# Designing a minibinder against a HigA-family antidote protein

A tryptophan closes the target's chain, its broad indole ring lying in a loop at one edge of the binding site. The target is an addiction module antidote protein of the HigA family, from Lactobacillaceae, and the binder is a helical miniprotein of 82 residues.

Target sequence: MAKIPLPTIGEILQEEFMIPLSISPVALSKETTISLEQIDHILHNKLIINADISQQLGQVFHVSDNYFLKLQKDINNRKW

Starting binder: MDEEEYEIAKELLEFFEKDFDAEEFARLMNKKGYSGFDYRHLYFTRMSLKEYKETGNEISLKRAYNSFIKFYKKMLELLKNQ

Predicted complex (target, then binder):
């Protein structure tokens, strides 16, 4: 049974949101209440995104408040 | 988005909702020896289309178009190097 290789949430955040907009982890921490340490942990898949973090990321990146929560859930359930 | 980009993006939405099976696609790619293929742009294309469908946010539609173009370019590179 072949499994499709899914990206991590850190890869999506970095490669598809932060890099294209030239937003660094430091800049992201300054635009939010999310600490630089928390952002680093998200990027390395060591922190579970909660509703508050998802809302703040959604505002910065112009997606719905629950976008990153749904993305995390889908990846954890290996859902395309 | 210009009109051509918009029309392509709307066709992508229809395709991914109706005709595309990502697991079967990945299985066939692995069977053909492309097991190291980078699916990130394709995955993001689908997630951006889903966000557009749920919210009407045209920023997400543009993201889907851009990511699909990156996916398409990587497919062309793979085919040229075979």
């Amino acid at each position: 049974m072949a499994k499709i290789p899914l990206p991590t949430i850190g890869e999506i955040l970095q490669e598809e949101f932060m890099i294209p907009l030239s937003i660094s982890p430091v800049a992201l921490s300054k635009e939010t209440t999310i600490s630089l340490e928390q952002i680093d942990h998200i990027l390395h898949n060591k922190l579970i995104i909660n509703a508050d973090i998802s809302q703040q990321l959604g505002q910065v990146f112009h997606v719905s408040d629950n976008y990153f929560l749904k993305l995390q859930k889908d990846i954890n359930n290996r859902k395309w | 988005m210009d009109e051509e980009e918009y029309e392509i993006a709307k066709e992508l939405l229809e395709f991914f909702e109706k005709d595309f099976d990502a697991e079967e696609f990945a299985r066939l790619m692995n069977k053909k020896g492309y097991s190291g293929f980078d699916y990130r742009h394709l995955y993001f294309t689908r997630m951006s289309l889903k966000e557009y469908k749920e919210t009407g946010n045209e920023i997400s539609l543009k993201r889907a178009y851009n990511s699909f173009i990156k996916f398409y370019k990587k497919m062309l590179e793979l085919l040229k190097n075979q």

In the starting design, the binder's third helix lies across the site, meeting target Trp80, the hydrophobic Ile12, Phe17 and Leu71, and the charged Glu16 and Lys70. The second and fourth helices add further contacts. All structures and binding outcomes described here are computational estimates, and none has been measured. Each variant is compared with the baseline, the best design up to that point, and every mutation is in the binder.

## 1. Met47→Phe

Met47→Phe is expected to help. In the third helix, the methionine touches only target Leu71, whereas the phenylalanine lies against Tyr67, Lys70, Leu71 and Asp74. A flat, rigid ring probably covers this helical face more fully than a slender chain can. Binder Arg40 also gains a salt bridge to target Glu11, although some packing is lost elsewhere. This variant becomes the baseline.

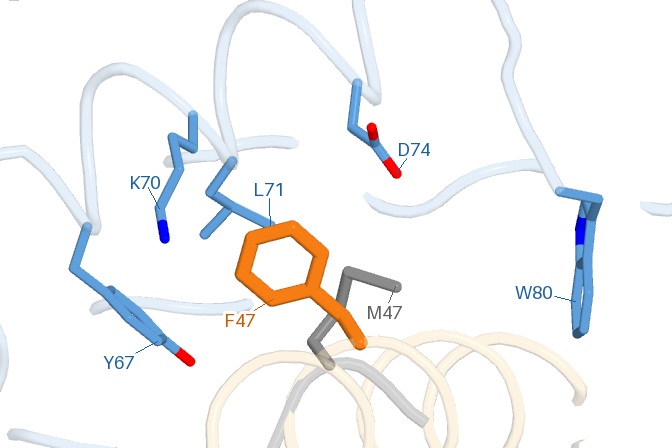
Met47→Phe beside target Tyr67, Lys70, Leu71, Asp74 and Trp80, with the old side chain gray, the new one orange and target residues blue. Only one of the repeated predictions is pictured each time, with dashes for its possible hydrogen bonds; only those that persist from model to model count as bonds in the text.

## 2. Ile59→Lys

With Ile59→Lys, predicted binding is reduced. Both side chains rest against target His62 from the fourth helix, so the partner is the same. A branched hydrocarbon may suit the histidine ring better than a flexible, charged chain, but the contacts do not settle this. The baseline keeps its isoleucine.

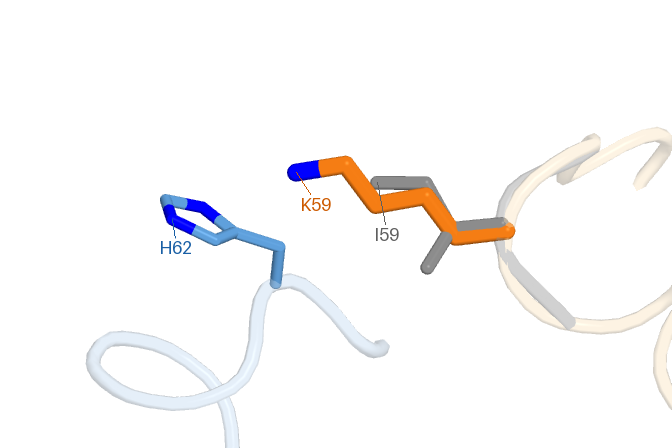
Ile59→Lys beside target His62.

## 3. Glu51→Leu

The Glu51→Leu variant ranks far lower. In the baseline, this third-helix glutamate hydrogen-bonds to target Ser64, leans on Tyr67 and forms a salt bridge with Lys70. Leucine keeps none of these contacts and meets target Phe17 instead, as the binder shifts position. The carboxylate's polar interactions seem to help hold the helix in register, and the glutamate stays.

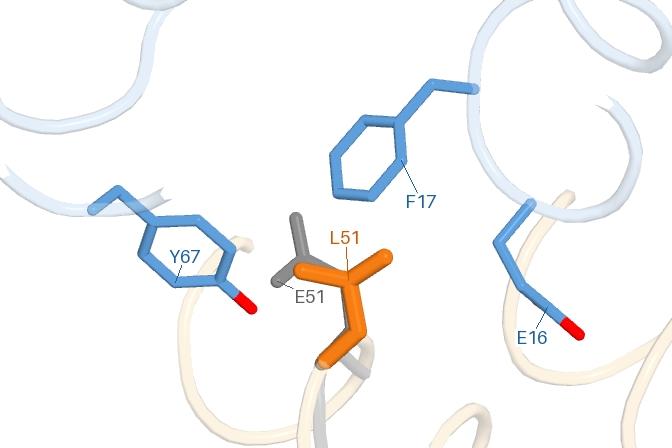
Glu51→Leu with target Glu16, Phe17 and Tyr67, the old binder superimposed on the new pose.

## 4. Ser60→Asp

Ser60→Asp is predicted to be advantageous. In the fourth helix, either residue only grazes target Val63 and Tyr67, so direct contacts do not explain the gain. Farther away, binder Tyr43 leaves target Ile12, meets Lys79 and hydrogen-bonds to the backbone of Asp74. The aspartate joins Phe47 in the baseline.

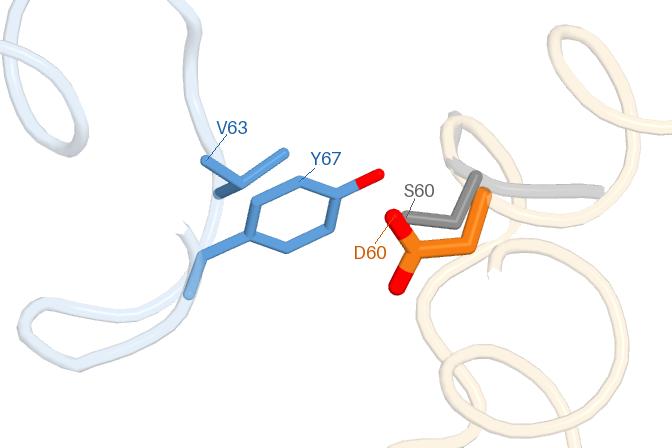
Ser60→Asp near target Val63 and Tyr67.

## 5. Ser35→Ala/Arg40→Asn/Ser67→Ala

For Ser35→Ala/Arg40→Asn/Ser67→Ala, predicted binding is improved. Binder position 35, in a loop, has no lasting contact before or after. In the third helix, Asn40 stays against target Pro7 and replaces the arginine's salt bridge to Glu11 with a hydrogen bond. In the fourth, Ala67 gives up the serine's hydrogen bond to target Glu16.

The second helix meanwhile engages the target's N-terminal loop: binder Arg27 meets Ile4, and binder Asn30 reaches Pro5 and the backbone of Lys3. This added contact may account for the gain, but no single mutation can be credited. All three are carried forward.

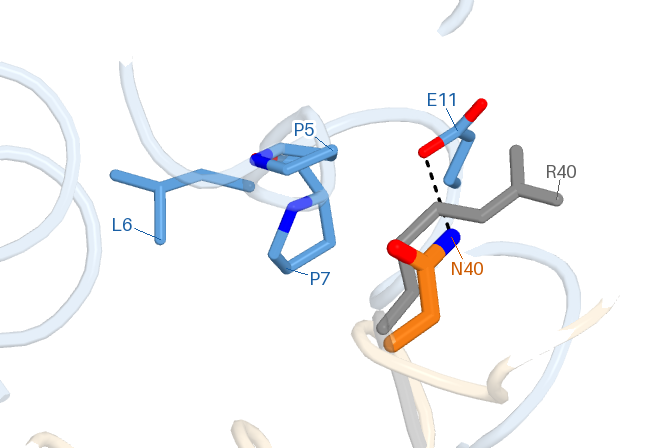
Arg40→Asn with target Pro5, Leu6, Pro7 and Glu11.

## 6. Asn40→Val

Asn40→Val is expected to hurt considerably. Valine touches more of the target, spanning Pro7, Glu11, Ile12 and Glu15, but cannot hydrogen-bond to Glu11. Covering acidic side chains without offering a polar partner plausibly costs more than the extra packing returns. The asparagine is retained.

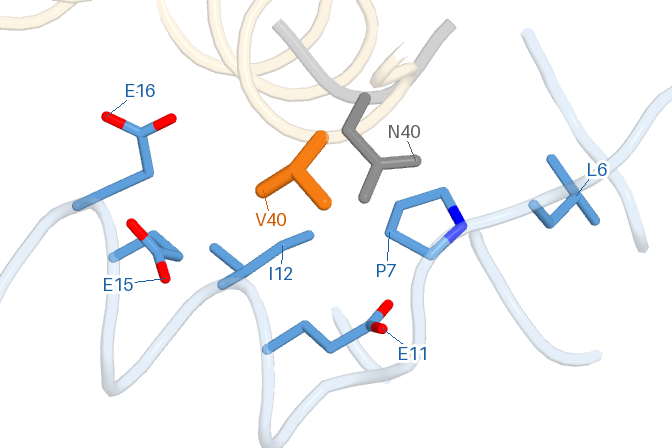
Asn40→Val among target Leu6, Pro7, Glu11, Ile12, Glu15 and Glu16.

## 7. Asn40→Arg/Arg46→Lys/Phe47→Met

Together, Asn40→Arg/Arg46→Lys/Phe47→Met are predicted to be highly damaging. Along the third helix, Arg40 recovers its salt bridge with target Glu11, and Lys46 stays on target Trp80 while adding a hydrogen bond to its backbone. Met47, however, only skims the surface that phenylalanine covered. Given variant 1, losing the ring is a likely contributor, though its share is uncertain. The baseline stands.

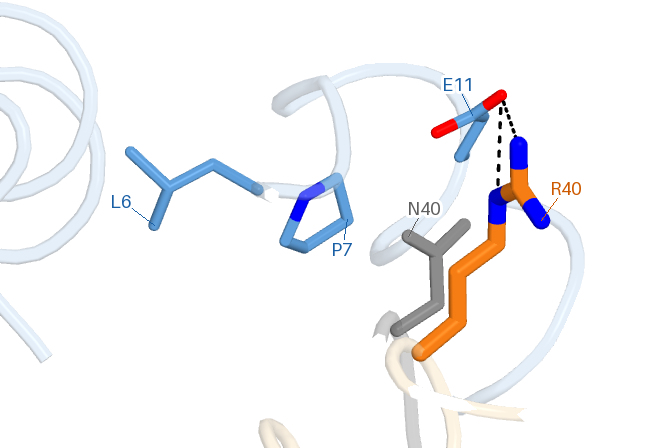
Asn40→Arg with target Leu6, Pro7 and Glu11.

## 8. Lys31→Tyr

Lys31→Tyr ranks lower and is set aside. Neither residue has a stable target contact from this second-helix position. Its neighbour Asn30 loses its hold on target Lys3 and Pro5, which suggests an indirect effect on how the helix meets that loop.

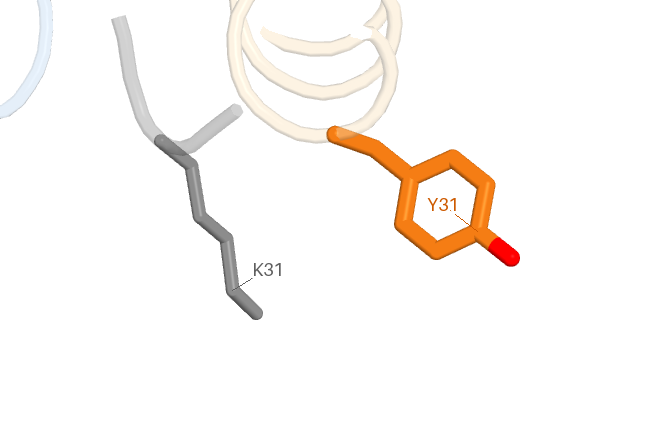
Lys31→Tyr, the old binder superimposed on the new pose, with no target residue near enough to draw.

## 9. Ala22→Glu/Asn30→Asp/Arg46→Gly

With Ala22→Glu/Asn30→Asp/Arg46→Gly, predicted binding is sharply reduced. In the second helix, Glu22 exchanges target Trp80 for Ile4 and a salt bridge with Arg78, while Asp30 lets go of target Lys3 and Pro5. Gly46 has no side chain to lay against the tryptophan and may also loosen the third helix. Weaker coverage of both ends of the target chain is a reasonable explanation, though the three effects cannot be separated. None is kept.

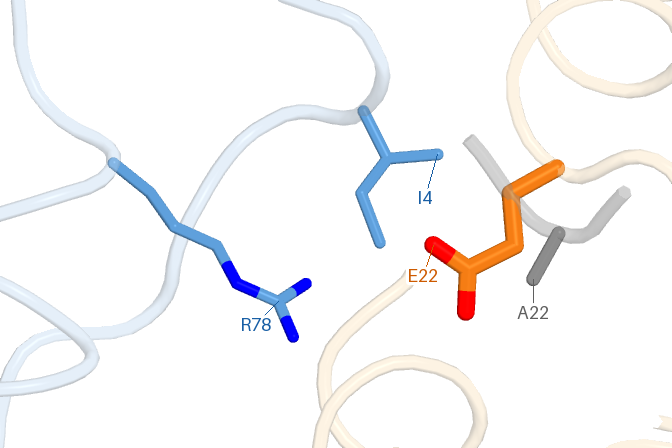
Ala22→Glu with target Ile4 and Arg78, the old binder superimposed on the new pose.

## 10. Asn30→Gln

Asn30→Gln is predicted to be tolerated, ranking about level with the baseline. The longer amide preserves the hydrogen bond to the backbone of target Lys3 but no longer rests on Pro5. Elsewhere, binder Arg46 gains a salt bridge with target Asp74. The amide may matter more here than the length of its stalk, and the baseline keeps Asn30.

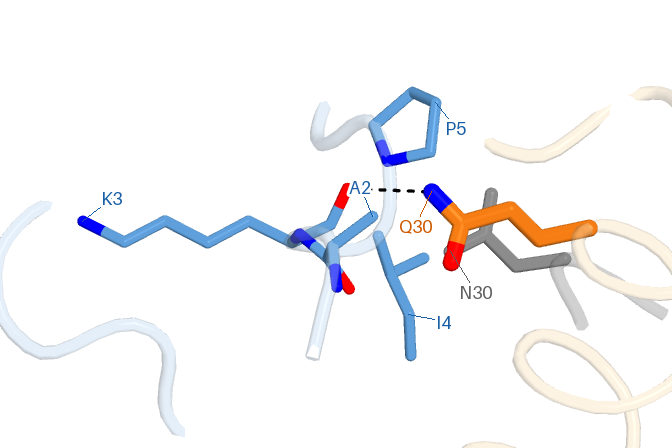
Asn30→Gln beside target Ala2, Lys3, Ile4 and Pro5.

## 11. Ala22→Leu/Tyr43→Arg/Glu54→Gln

The combination Ala22→Leu/Tyr43→Arg/Glu54→Gln ranks far lower. From the third helix, Tyr43 bridges both ends of the target, contacting Leu6, Pro7, Ile75, Lys79 and Trp80, whereas arginine reaches only Arg78. Leu22 loses target Trp80, Gln54 loses the salt bridge to target Lys70, and the binder settles differently. Any of these losses could contribute, and the variant is discarded.

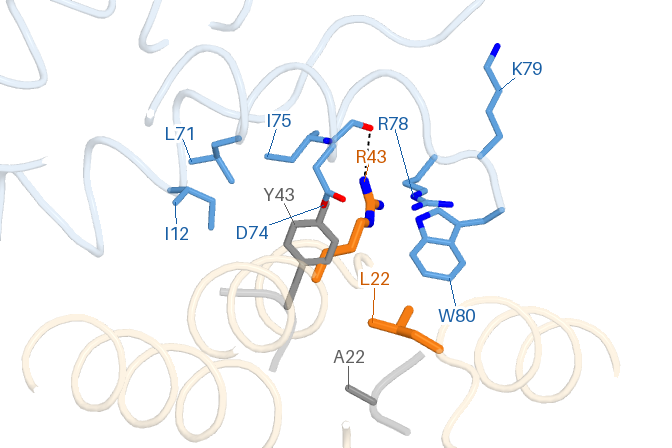
Tyr43→Arg and Ala22→Leu with target Ile12, Leu71, Asp74, Ile75, Arg78, Lys79 and Trp80.

## 12. Glu51→Asn

Glu51→Asn is predicted to be very damaging. Asparagine still hydrogen-bonds to target Lys70, but the salt bridge and the contact with target Tyr67 disappear. Read alongside the leucine variant, this suggests that polarity alone is insufficient and that the position needs glutamate's charge, its reach, or both. Glu51 remains.

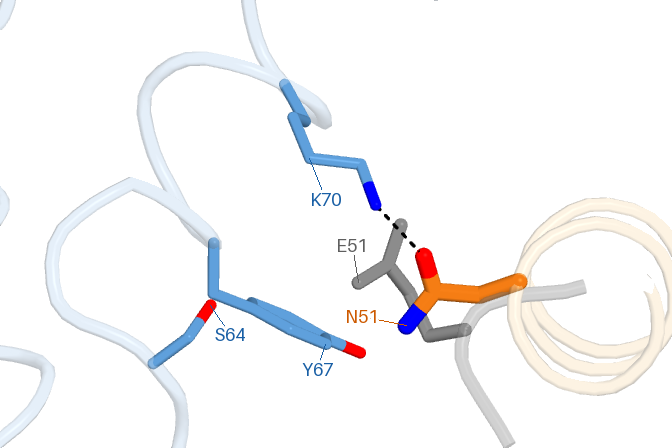
Glu51→Asn with target Ser64, Tyr67 and Lys70.

## 13. Glu23→Phe

Glu23→Phe is expected to hurt. The second-helix glutamate lies against target Trp80, but the phenylalanine meets Arg78 instead. Binder Ala22 also loses the tryptophan, and binder Asn30 releases the N-terminal loop. The bulky ring apparently disturbs the seating of this helix, and it is not adopted.

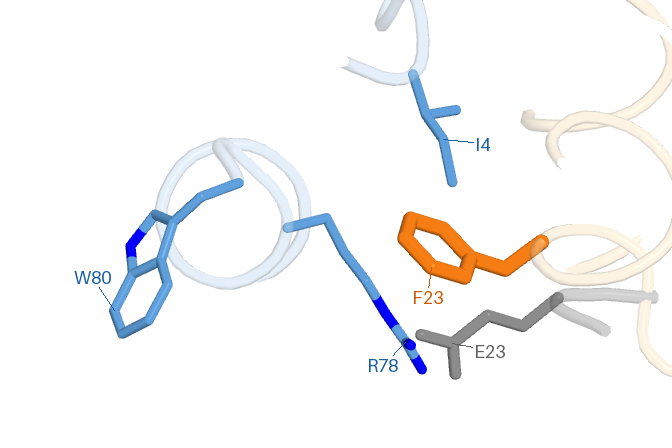
Glu23→Phe with target Ile4, Arg78 and Trp80.

## 14. Asn40→Tyr

After Asn40→Tyr, predicted binding is reduced. Tyrosine covers target Pro7, Ile12 and Glu16 and hydrogen-bonds to Glu16 in place of Glu11, while binder His41 loses its own bond to Glu16. As with valine, broader packing comes without a polar link to Glu11, supporting the inference that this link matters. The baseline is unchanged.

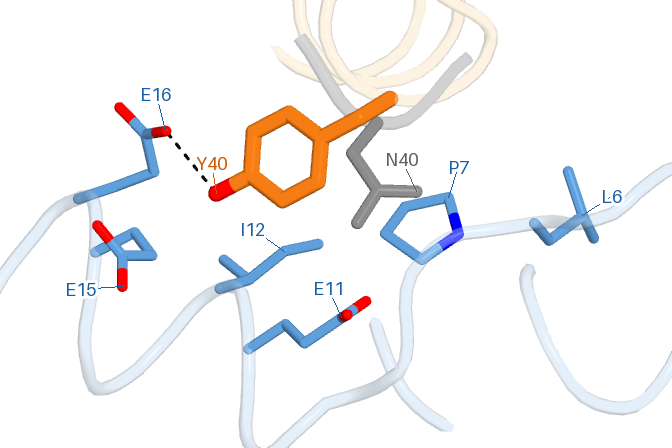
Asn40→Tyr among target Leu6, Pro7, Glu11, Ile12, Glu15 and Glu16.

## 15. Phe44→Lys/Glu51→Arg/Ala67→Tyr

The variant Phe44→Lys/Glu51→Arg/Ala67→Tyr ranks much lower and is dropped. It cannot be placed reliably on the target, so only the old contacts offer clues. Lys44 puts a charge where phenylalanine covered target Ile12 and Phe17, and Arg51 reverses the charge facing target Lys70. The new tyrosine adds bulk near target Glu16. Which of these matters most is unresolved.

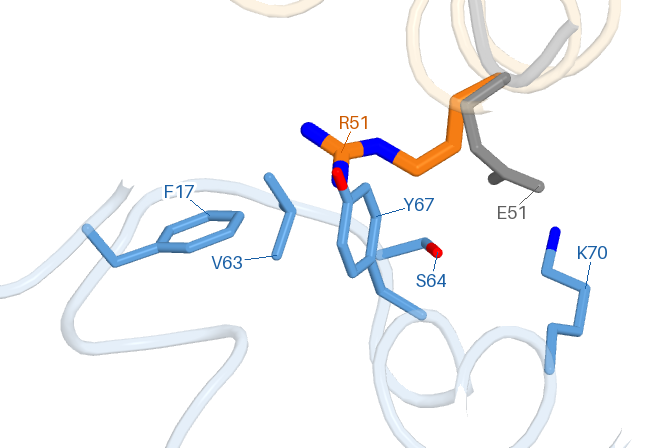
Glu51→Arg with target Phe17, Val63, Ser64, Tyr67 and Lys70, the variant superimposed on the earlier design's pose.

## 16. Leu42→Phe/Tyr43→Gln/Ile59→His

Leu42→Phe/Tyr43→Gln/Ile59→His is expected to hurt greatly. Phe42, in the third helix, loses the leucine's contact with target Trp80, and His59 parts from target His62. Gln43 hydrogen-bonds to target Arg78 and the backbone of Asp74, but no longer reaches Leu6, Pro7 or Trp80, and the binder moves. The new polar contacts seem a poor substitute for the packing lost across these positions. The mutations are not retained.

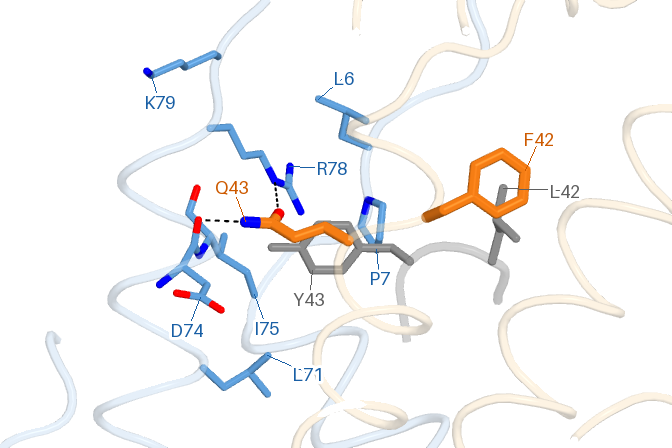
Tyr43→Gln and Leu42→Phe with target Leu6, Pro7, Leu71, Asp74, Ile75, Arg78 and Lys79.

## The final design and the target's preferences

The best design overall is variant 5, which carries Ser35→Ala/Arg40→Asn/Met47→Phe/Ser60→Asp/Ser67→Ala relative to the start. It ranks far higher than the starting design, and its interface is predicted with confidence.

Final binder: MDEEEYEIAKELLEFFEKDFDAEEFARLMNKKGYAGFDYNHLYFTRFSLKEYKETGNEIDLKRAYNAFIKFYKKMLELLKNQ

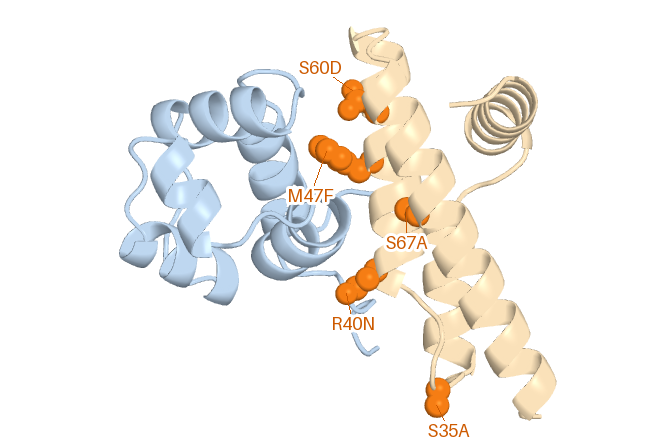
The final complex, with the target pale blue, the binder pale orange and side chains that differ from the start as orange spheres.

The predictions favor an interface built on three aromatic residues of the binder's third helix. Tyr43 spans target Leu6, Pro7, Ile75, Lys79 and Trp80; Phe44 covers target Ile12 and Phe17; and Phe47 lies on target Tyr67, Lys70 and Leu71. Only Phe47 is tested alone, so the case for the other two rests on their contacts and on combined mutations.

Around this core, the predictions favor matched polar partners: glutamate at binder position 51, joining Glu54 against target Lys70, and a hydrogen-bond donor such as asparagine at position 40 for target Glu11. In the fourth helix, isoleucine is preferred to lysine at 59, and aspartate to serine at 60, the latter for no evident structural reason. Either amide serves at position 30 to reach the backbone of target Lys3, while binder Ala22, Glu23, Ala26, Leu42 and Arg46 surround target Trp80.

The predictions argue against replacing the polar partners at 40 and 51 with hydrophobic groups, shortening and neutralizing Glu51, placing bulky rings at 23 or 31, and combining mutations that strip the aromatic core or uncover the tryptophan. On this target, a side chain that touches more residues is not expected to help if it sacrifices a well-placed polar bond at position 40.